Reading a nanobody interface on a four helix bundle protein

The starting design is a 123-residue nanobody that lies across the helices of its target, a four helix bundle protein. Every structure and outcome here is computed, and none is measured.

Target sequence: MPFPFEKLDVYHRALSLVDEANKLSLTLKNNVPFSMLDQMNRAALSVPLNISEGCGRWGAKDHIHFFRISRGLVFELVPLIQILQKGGFINSITYQKIYGDLQAIAQMFTGLINSLERKLPVHAT

Starting nanobody: QVQLVESGGGLVQAGGSLRLSCAASGSIVRTNIIGWYRQAPGKERELVAAITSGGSTIYADSVKGRFTISRDNAKNTVYLQMNSLKPEDTAVYYCNFQKPGGVRRRRSGYEYWGKGTPVTVSS

A model of the two together, with the target as the first chain:
Amino acid sequence: MPFPFEKLDVYHRALSLVDEANKLSLTLKNNVPFSMLDQMNRAALSVPLNISEGCGRWGAKDHIHFFRISRGLVFELVPLIQILQKGGFINSITYQKIYGDLQAIAQMFTGLINSLERKLPVHAT
Amino acid sequence: QVQLVESGGGLVQAGGSLRLSCAASGSIVRTNIIGWYRQAPGKERELVAAITSGGSTIYADSVKGRFTISRDNAKNTVYLQMNSLKPEDTAVYYCNFQKPGGVRRRRSGYEYWGKGTPVTVSS
């Protein structure tokens, strides 16, 4: 039986994002400081790890919390790739692909968060 | 500490084969991003082949179908099998690996380079 988070499309997209970040860091190694490439890889890896941590917690509020953390890590990657593009280290085709992937993943998290928030009880007091 | 030692280079005729090895200390081979790069005289160092942390492989277009990267975790060793060698493959080949930084503790990662192993492909 698969773990619950393995059923989520966003989890599989997050795994692909890790691979994309790894591949980009490997191609940029000669031209970009290691510290920036490491930050990119670390942020990407944190996305699926936070998805899985949320699914290991009890309750919808914990799921929402970790999905928000995961989405924030996707947002952290945006300025990193914009710095790379502005610096001339990646071309516009590569930039637009990665940006589109980040945007799609962020939208998937937003949808999941909104869905779970609609299921939370409303407290009168 | 991590030490990378490359071996397996040398002189080979066009169409021949070589197997490069990169031996690494500790457990870095299981979790790290590992790559082979090469630098020909007067050219920039370029990526040849790599294994991502998730186990995916990538290859430069110029070597696809001819080179194969692999790893042996029991020996802490990464290999580059180079077949159908061409004179344009002549270069110094370098092993590189990255140890990822701490995901939640904000520890910096590290990278290490080998010293290089020369490969000469004669016509």

Residues are numbered sequentially along each chain, not by an antibody scheme. The nanobody's CDR2 loop sits against target D19, N22 and K23, while CDR1 and the framework cover L26. Framework residues also meet K29 and N30, and CDR3 runs from K29 past F34 and D38 to S46. Each trial mutates the baseline, meaning the best design so far.

Trial 1. In CDR2, S56 hydrogen bonds to target D19. Where does S56N land relative to the baseline?

Prediction: Far below it. The variant has no reliable pose. Asparagine can also donate a hydrogen bond, but its longer side chain may not fit the spacing that suits serine.

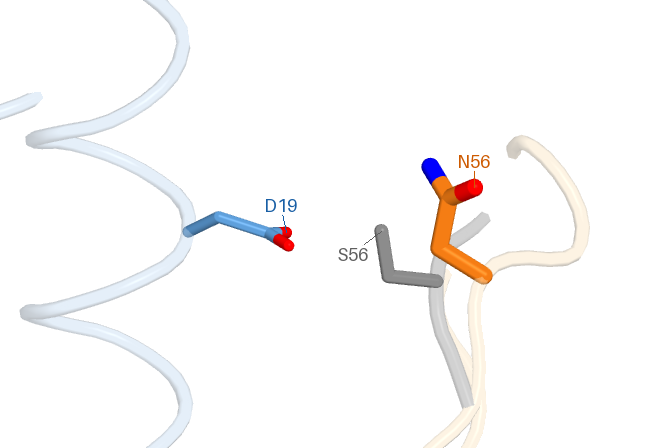
S56N overlaid on the baseline pose near target D19, with the old side chain gray, the new one orange and target residues blue. Each close-up shows one of several predicted models, with close polar atoms joined by dashes; the text counts only contacts that most of the models share.

Trial 2. I33 in CDR1 rests on target N22 and L26, and the backbone of G101 in CDR3 hydrogen bonds to target D38. What does I33Y/G101P do to modelled binding?

Prediction: It becomes much weaker, and no dependable pose emerges. Tyrosine adds bulk, while proline stiffens the loop and lacks a backbone NH. Either could be responsible.

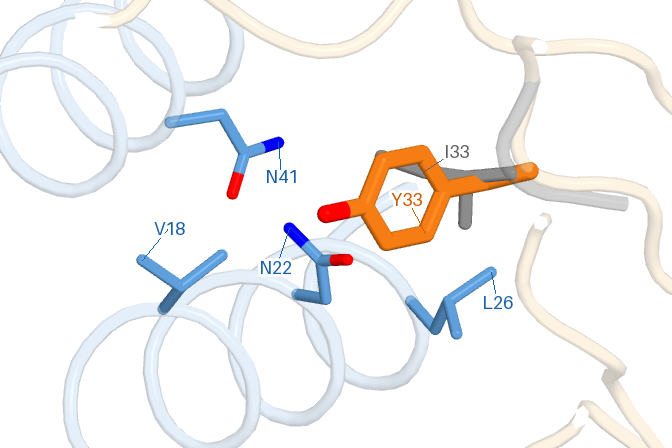
I33Y overlaid on the baseline pose, with target V18, N22, L26 and N41.

Trial 3. I58 in CDR2 lies against target K23, and K99 in CDR3 only grazes target D38. Suppose I58N/K99H is introduced: what happens to expected binding?

Prediction: It probably weakens sharply. The pose becomes uncertain. Asparagine may cover the lysine's carbon chain poorly, and histidine gives up most of a positive charge near D38, but their effects cannot be separated.

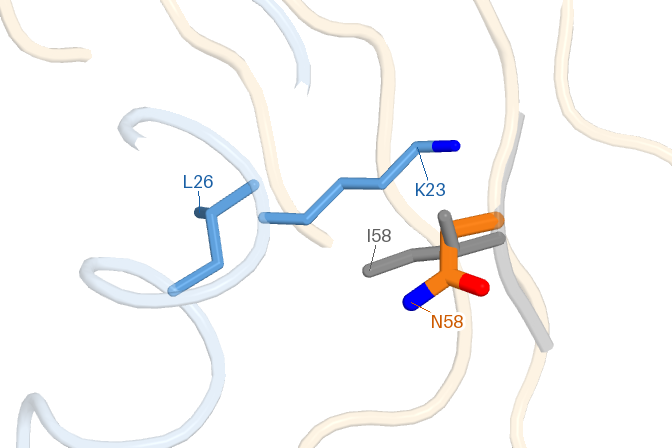
I58N beside target K23 and L26.

Trial 4. R104 in CDR3 just brushes target N50 and F66. How does R104P compare with the baseline?

Prediction: It falls below, with no trustworthy pose. Such faint contacts do not explain the loss. Proline may restrict the loop in a way that does not suit its present sequence.

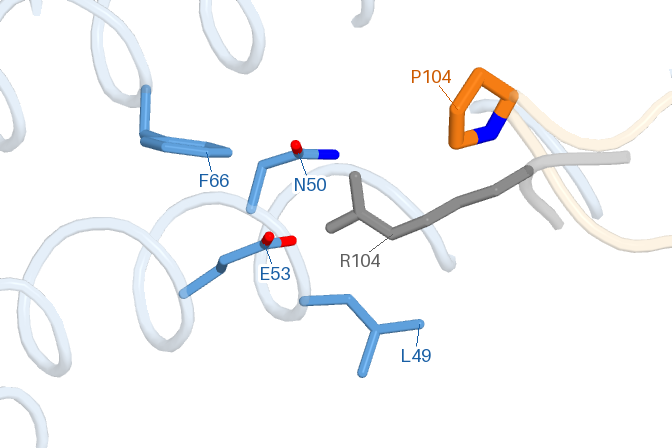
R104P with target L49, N50, E53 and F66.

Trial 5. I33 again starts out against target N22 and L26. What consequence does I33F have for modelled binding?

Prediction: It becomes much weaker, and the nanobody cannot be placed reliably. Phenylalanine is still hydrophobic, so shape is the likely problem. Both aromatic rings tried here may be too large.

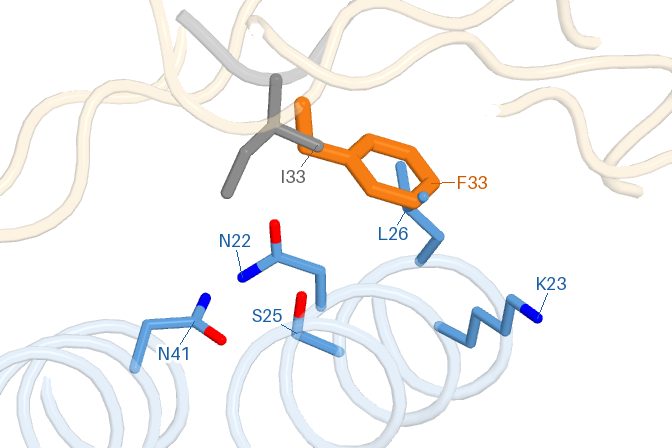
I33F overlaid on the baseline pose, with target N22, K23, S25, L26 and N41.

Trial 6. T52 in CDR2 hydrogen bonds to target D19 and touches N22, while R104 has its faint contacts with target N50 and F66. What would T52I/R104D do to expected binding?

Prediction: It would probably weaken greatly. No convincing pose remains. Isoleucine removes the hydroxyl that serves D19, and aspartate reverses a charge in CDR3, so either may contribute.

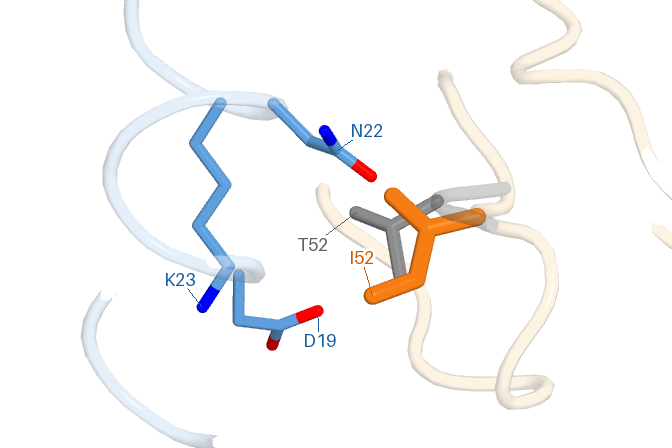
T52I overlaid on the baseline pose, with target D19, N22 and K23.

Trial 7. G54 in CDR2 makes only glancing contact with target N22. Where does G54M land relative to the baseline?

Prediction: Far above it. The methionine settles onto target L15, V18 and D19. Its flexible, nonpolar side chain probably covers a hydrophobic patch that glycine leaves exposed. G54M joins the baseline.

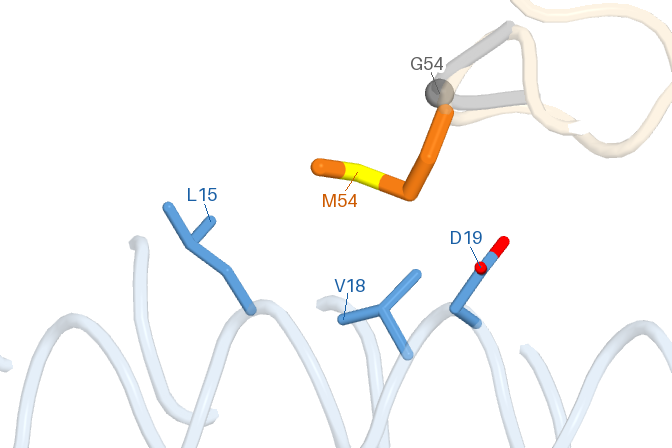
G54M with target L15, V18 and D19.

Trial 8. S56 holds its hydrogen bond to target D19, and S108 in CDR3 skims target D38 and R42. How does S56G/S108Y affect modelled binding?

Prediction: It becomes much weaker. G56 hardly reaches D19, and Y108 makes no more contact than the serine does. The lost hydrogen bond is a plausible cause, though the tyrosine cannot be ruled out.

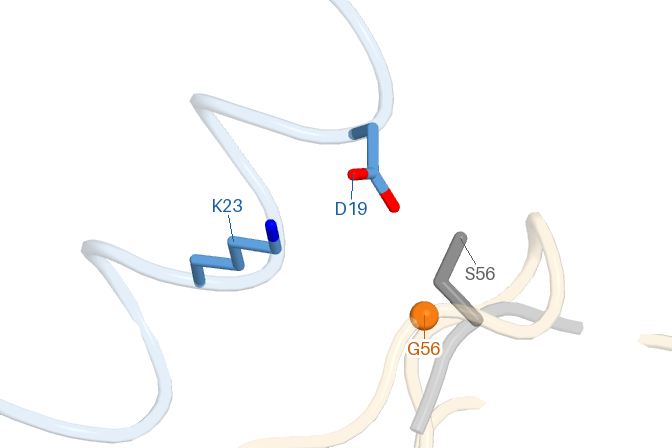
S56G near target D19 and K23.

Trial 9. M54 covers target L15, V18 and D19, while E111 in CDR3 forms a salt bridge with target K29 and leans on F34. Suppose M54R/E111D is introduced: what happens to expected binding?

Prediction: It probably drops steeply, leaving no reliable pose. Arginine brings a charge to a largely nonpolar patch, and aspartate shortens the reach toward K29. This trial alone cannot tell which matters.

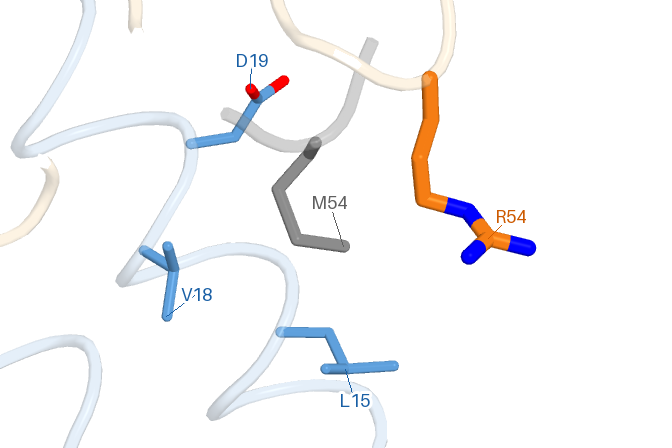
M54R overlaid on the baseline pose, with target L15, V18 and D19.

Trial 10. T52 hydrogen bonds to target D19 and now nestles among D19, N22 and K23. Where does T52Q fall against the baseline?

Prediction: Far below it, with the pose in doubt. Glutamine is polar but long. Taken with the isoleucine variant, this suggests that the site needs a side chain both small and able to hydrogen bond.

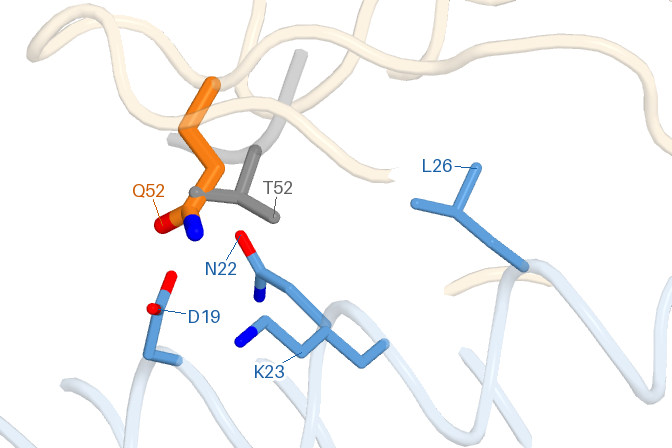
T52Q overlaid on the baseline pose, with target D19, N22, K23 and L26.

Trial 11. E111 pairs with target K29 and touches F34. What consequence does E111D alone have for modelled binding?

Prediction: Essentially none, and the baseline keeps E111. Aspartate preserves both contacts, perhaps because the flexible lysine adjusts to it. This points to M54R as the main cause of the loss in trial 9.

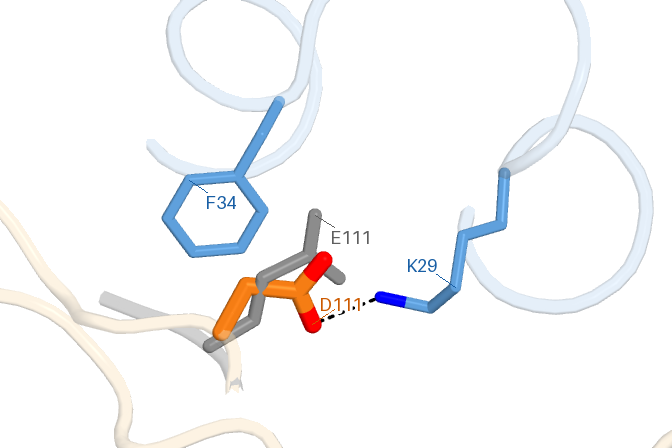
E111D with target K29 and F34.

Trial 12. In the current baseline, R104 forms a salt bridge with target E53 and hydrogen bonds to the backbone of L49. What would R104K do to expected binding?

Prediction: Probably very little, so R104 stays. Lysine keeps the salt bridge and drops the hydrogen bond, which suggests that this bond contributes little.

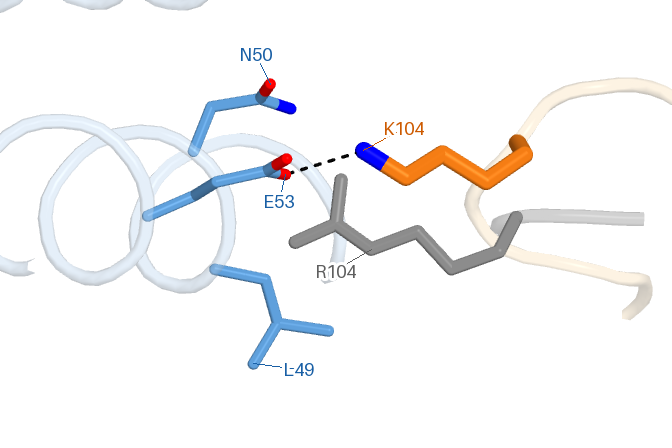
R104K with target L49, N50 and E53.

Trial 13. S56 hydrogen bonds to target D19, and Y110 in CDR3 lightly touches target F34. Where does S56A/Y110R land relative to the baseline?

Prediction: Far below it, without a dependable pose. Y110R may share the blame. Still, every variant that replaces S56 fares badly, consistent with a need for its short reach and hydroxyl.

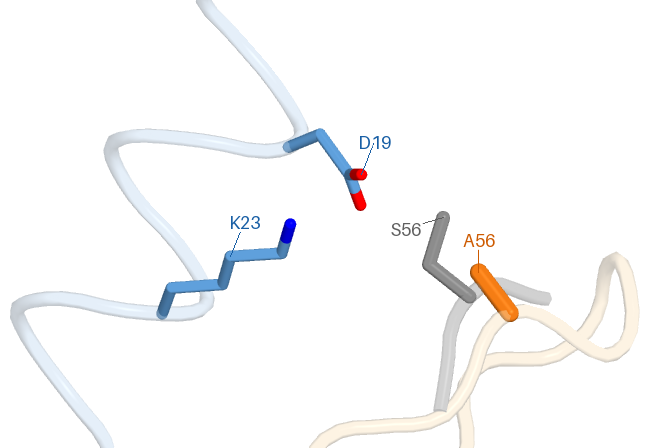
S56A overlaid on the baseline pose, with target D19 and K23.

Trial 14. Q98 in CDR3 hydrogen bonds to target K29 and rests on F34. What does Q98Y do to modelled binding?

Prediction: It becomes stronger. Tyrosine lies against target F34 and D38 and hydrogen bonds to D38 and N41. A broad ring with a polar tip seems to suit this mixed surface, outweighing the lost bond to K29 and the loss of M54's contact with target V18. Q98Y is carried forward.

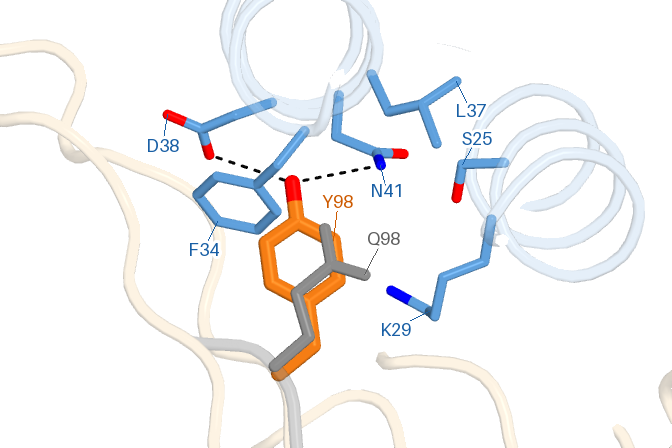
Q98Y with target S25, K29, F34, L37, D38 and N41.

Trial 15. In CDR3, P100 grazes target D38 and N41, and R104 now has no lasting target contact. Suppose P100Y/R104P is introduced: what happens to expected binding?

Prediction: It likely improves, and both mutations are kept. Y100 hydrogen bonds to target N22 and lies over N41, R42 and L45. P104 also meets R42 and L45, and its backbone hydrogen bonds to R42. Binder R105 gains contacts with target S46 and L73, and M54 regains V18.

In exchange, the hydrogen bonds from Y98 to target N41 and from G101 to target D38 disappear, as does a contact between I58 and target L26. The loop appears to resettle over more of the target. Neither mutation can take sole credit, and the contrast with trial 4 suggests that proline's effect depends on the surrounding sequence.

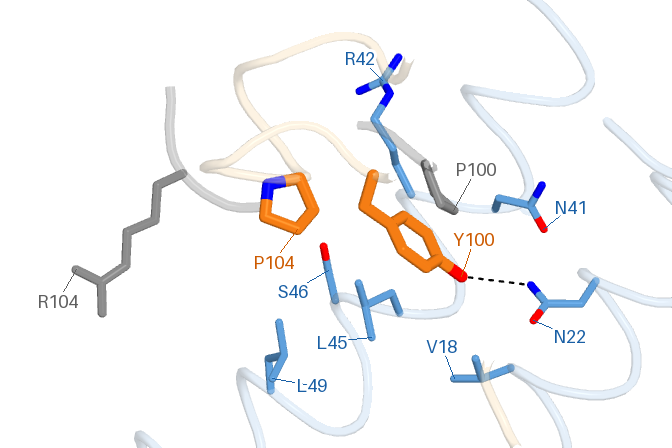
P100Y/R104P with target V18, N22, N41, R42, L45, S46 and L49.

The best design overall carries G54M/Q98Y/P100Y/R104P. It is predicted to bind far better than the start, with a confidently modelled interface.

Final nanobody: QVQLVESGGGLVQAGGSLRLSCAASGSIVRTNIIGWYRQAPGKERELVAAITSMGSTIYADSVKGRFTISRDNAKNTVYLQMNSLKPEDTAVYYCNFYKYGGVPRRRSGYEYWGKGTPVTVSS

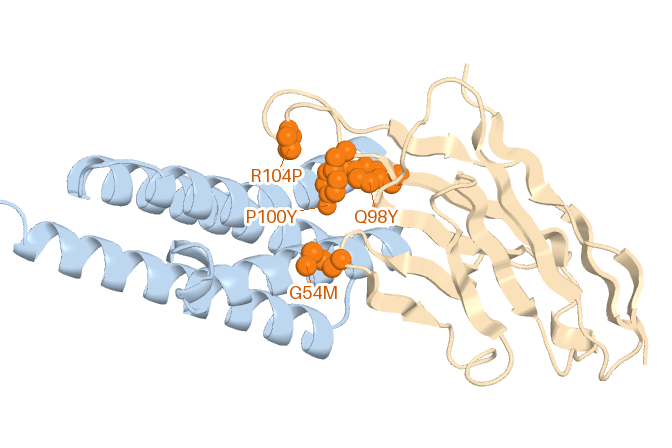
The whole final complex, with the target pale blue, the nanobody pale orange and the side chains that differ from the start as orange spheres.

Against this target, the predictions favor small hydroxyl side chains at binder positions 52 and 56, both hydrogen bonding to target D19, and a nonpolar methionine at 54 over target L15 and V18. They favor compact isoleucine at 33, which covers target L26 together with binder L47 and A50. At 111, either acidic residue serves target K29. In CDR3, they favor tyrosine at 98 against target F34 and D38, and Y100 together with P104 over target R42 and L45.

They disfavor aromatic rings at 33, longer side chains or missing hydroxyls at 52 and 56, and probably a positive charge at 54. The predicted gains come from covering more of the target while keeping the short hydrogen bonds to D19 intact.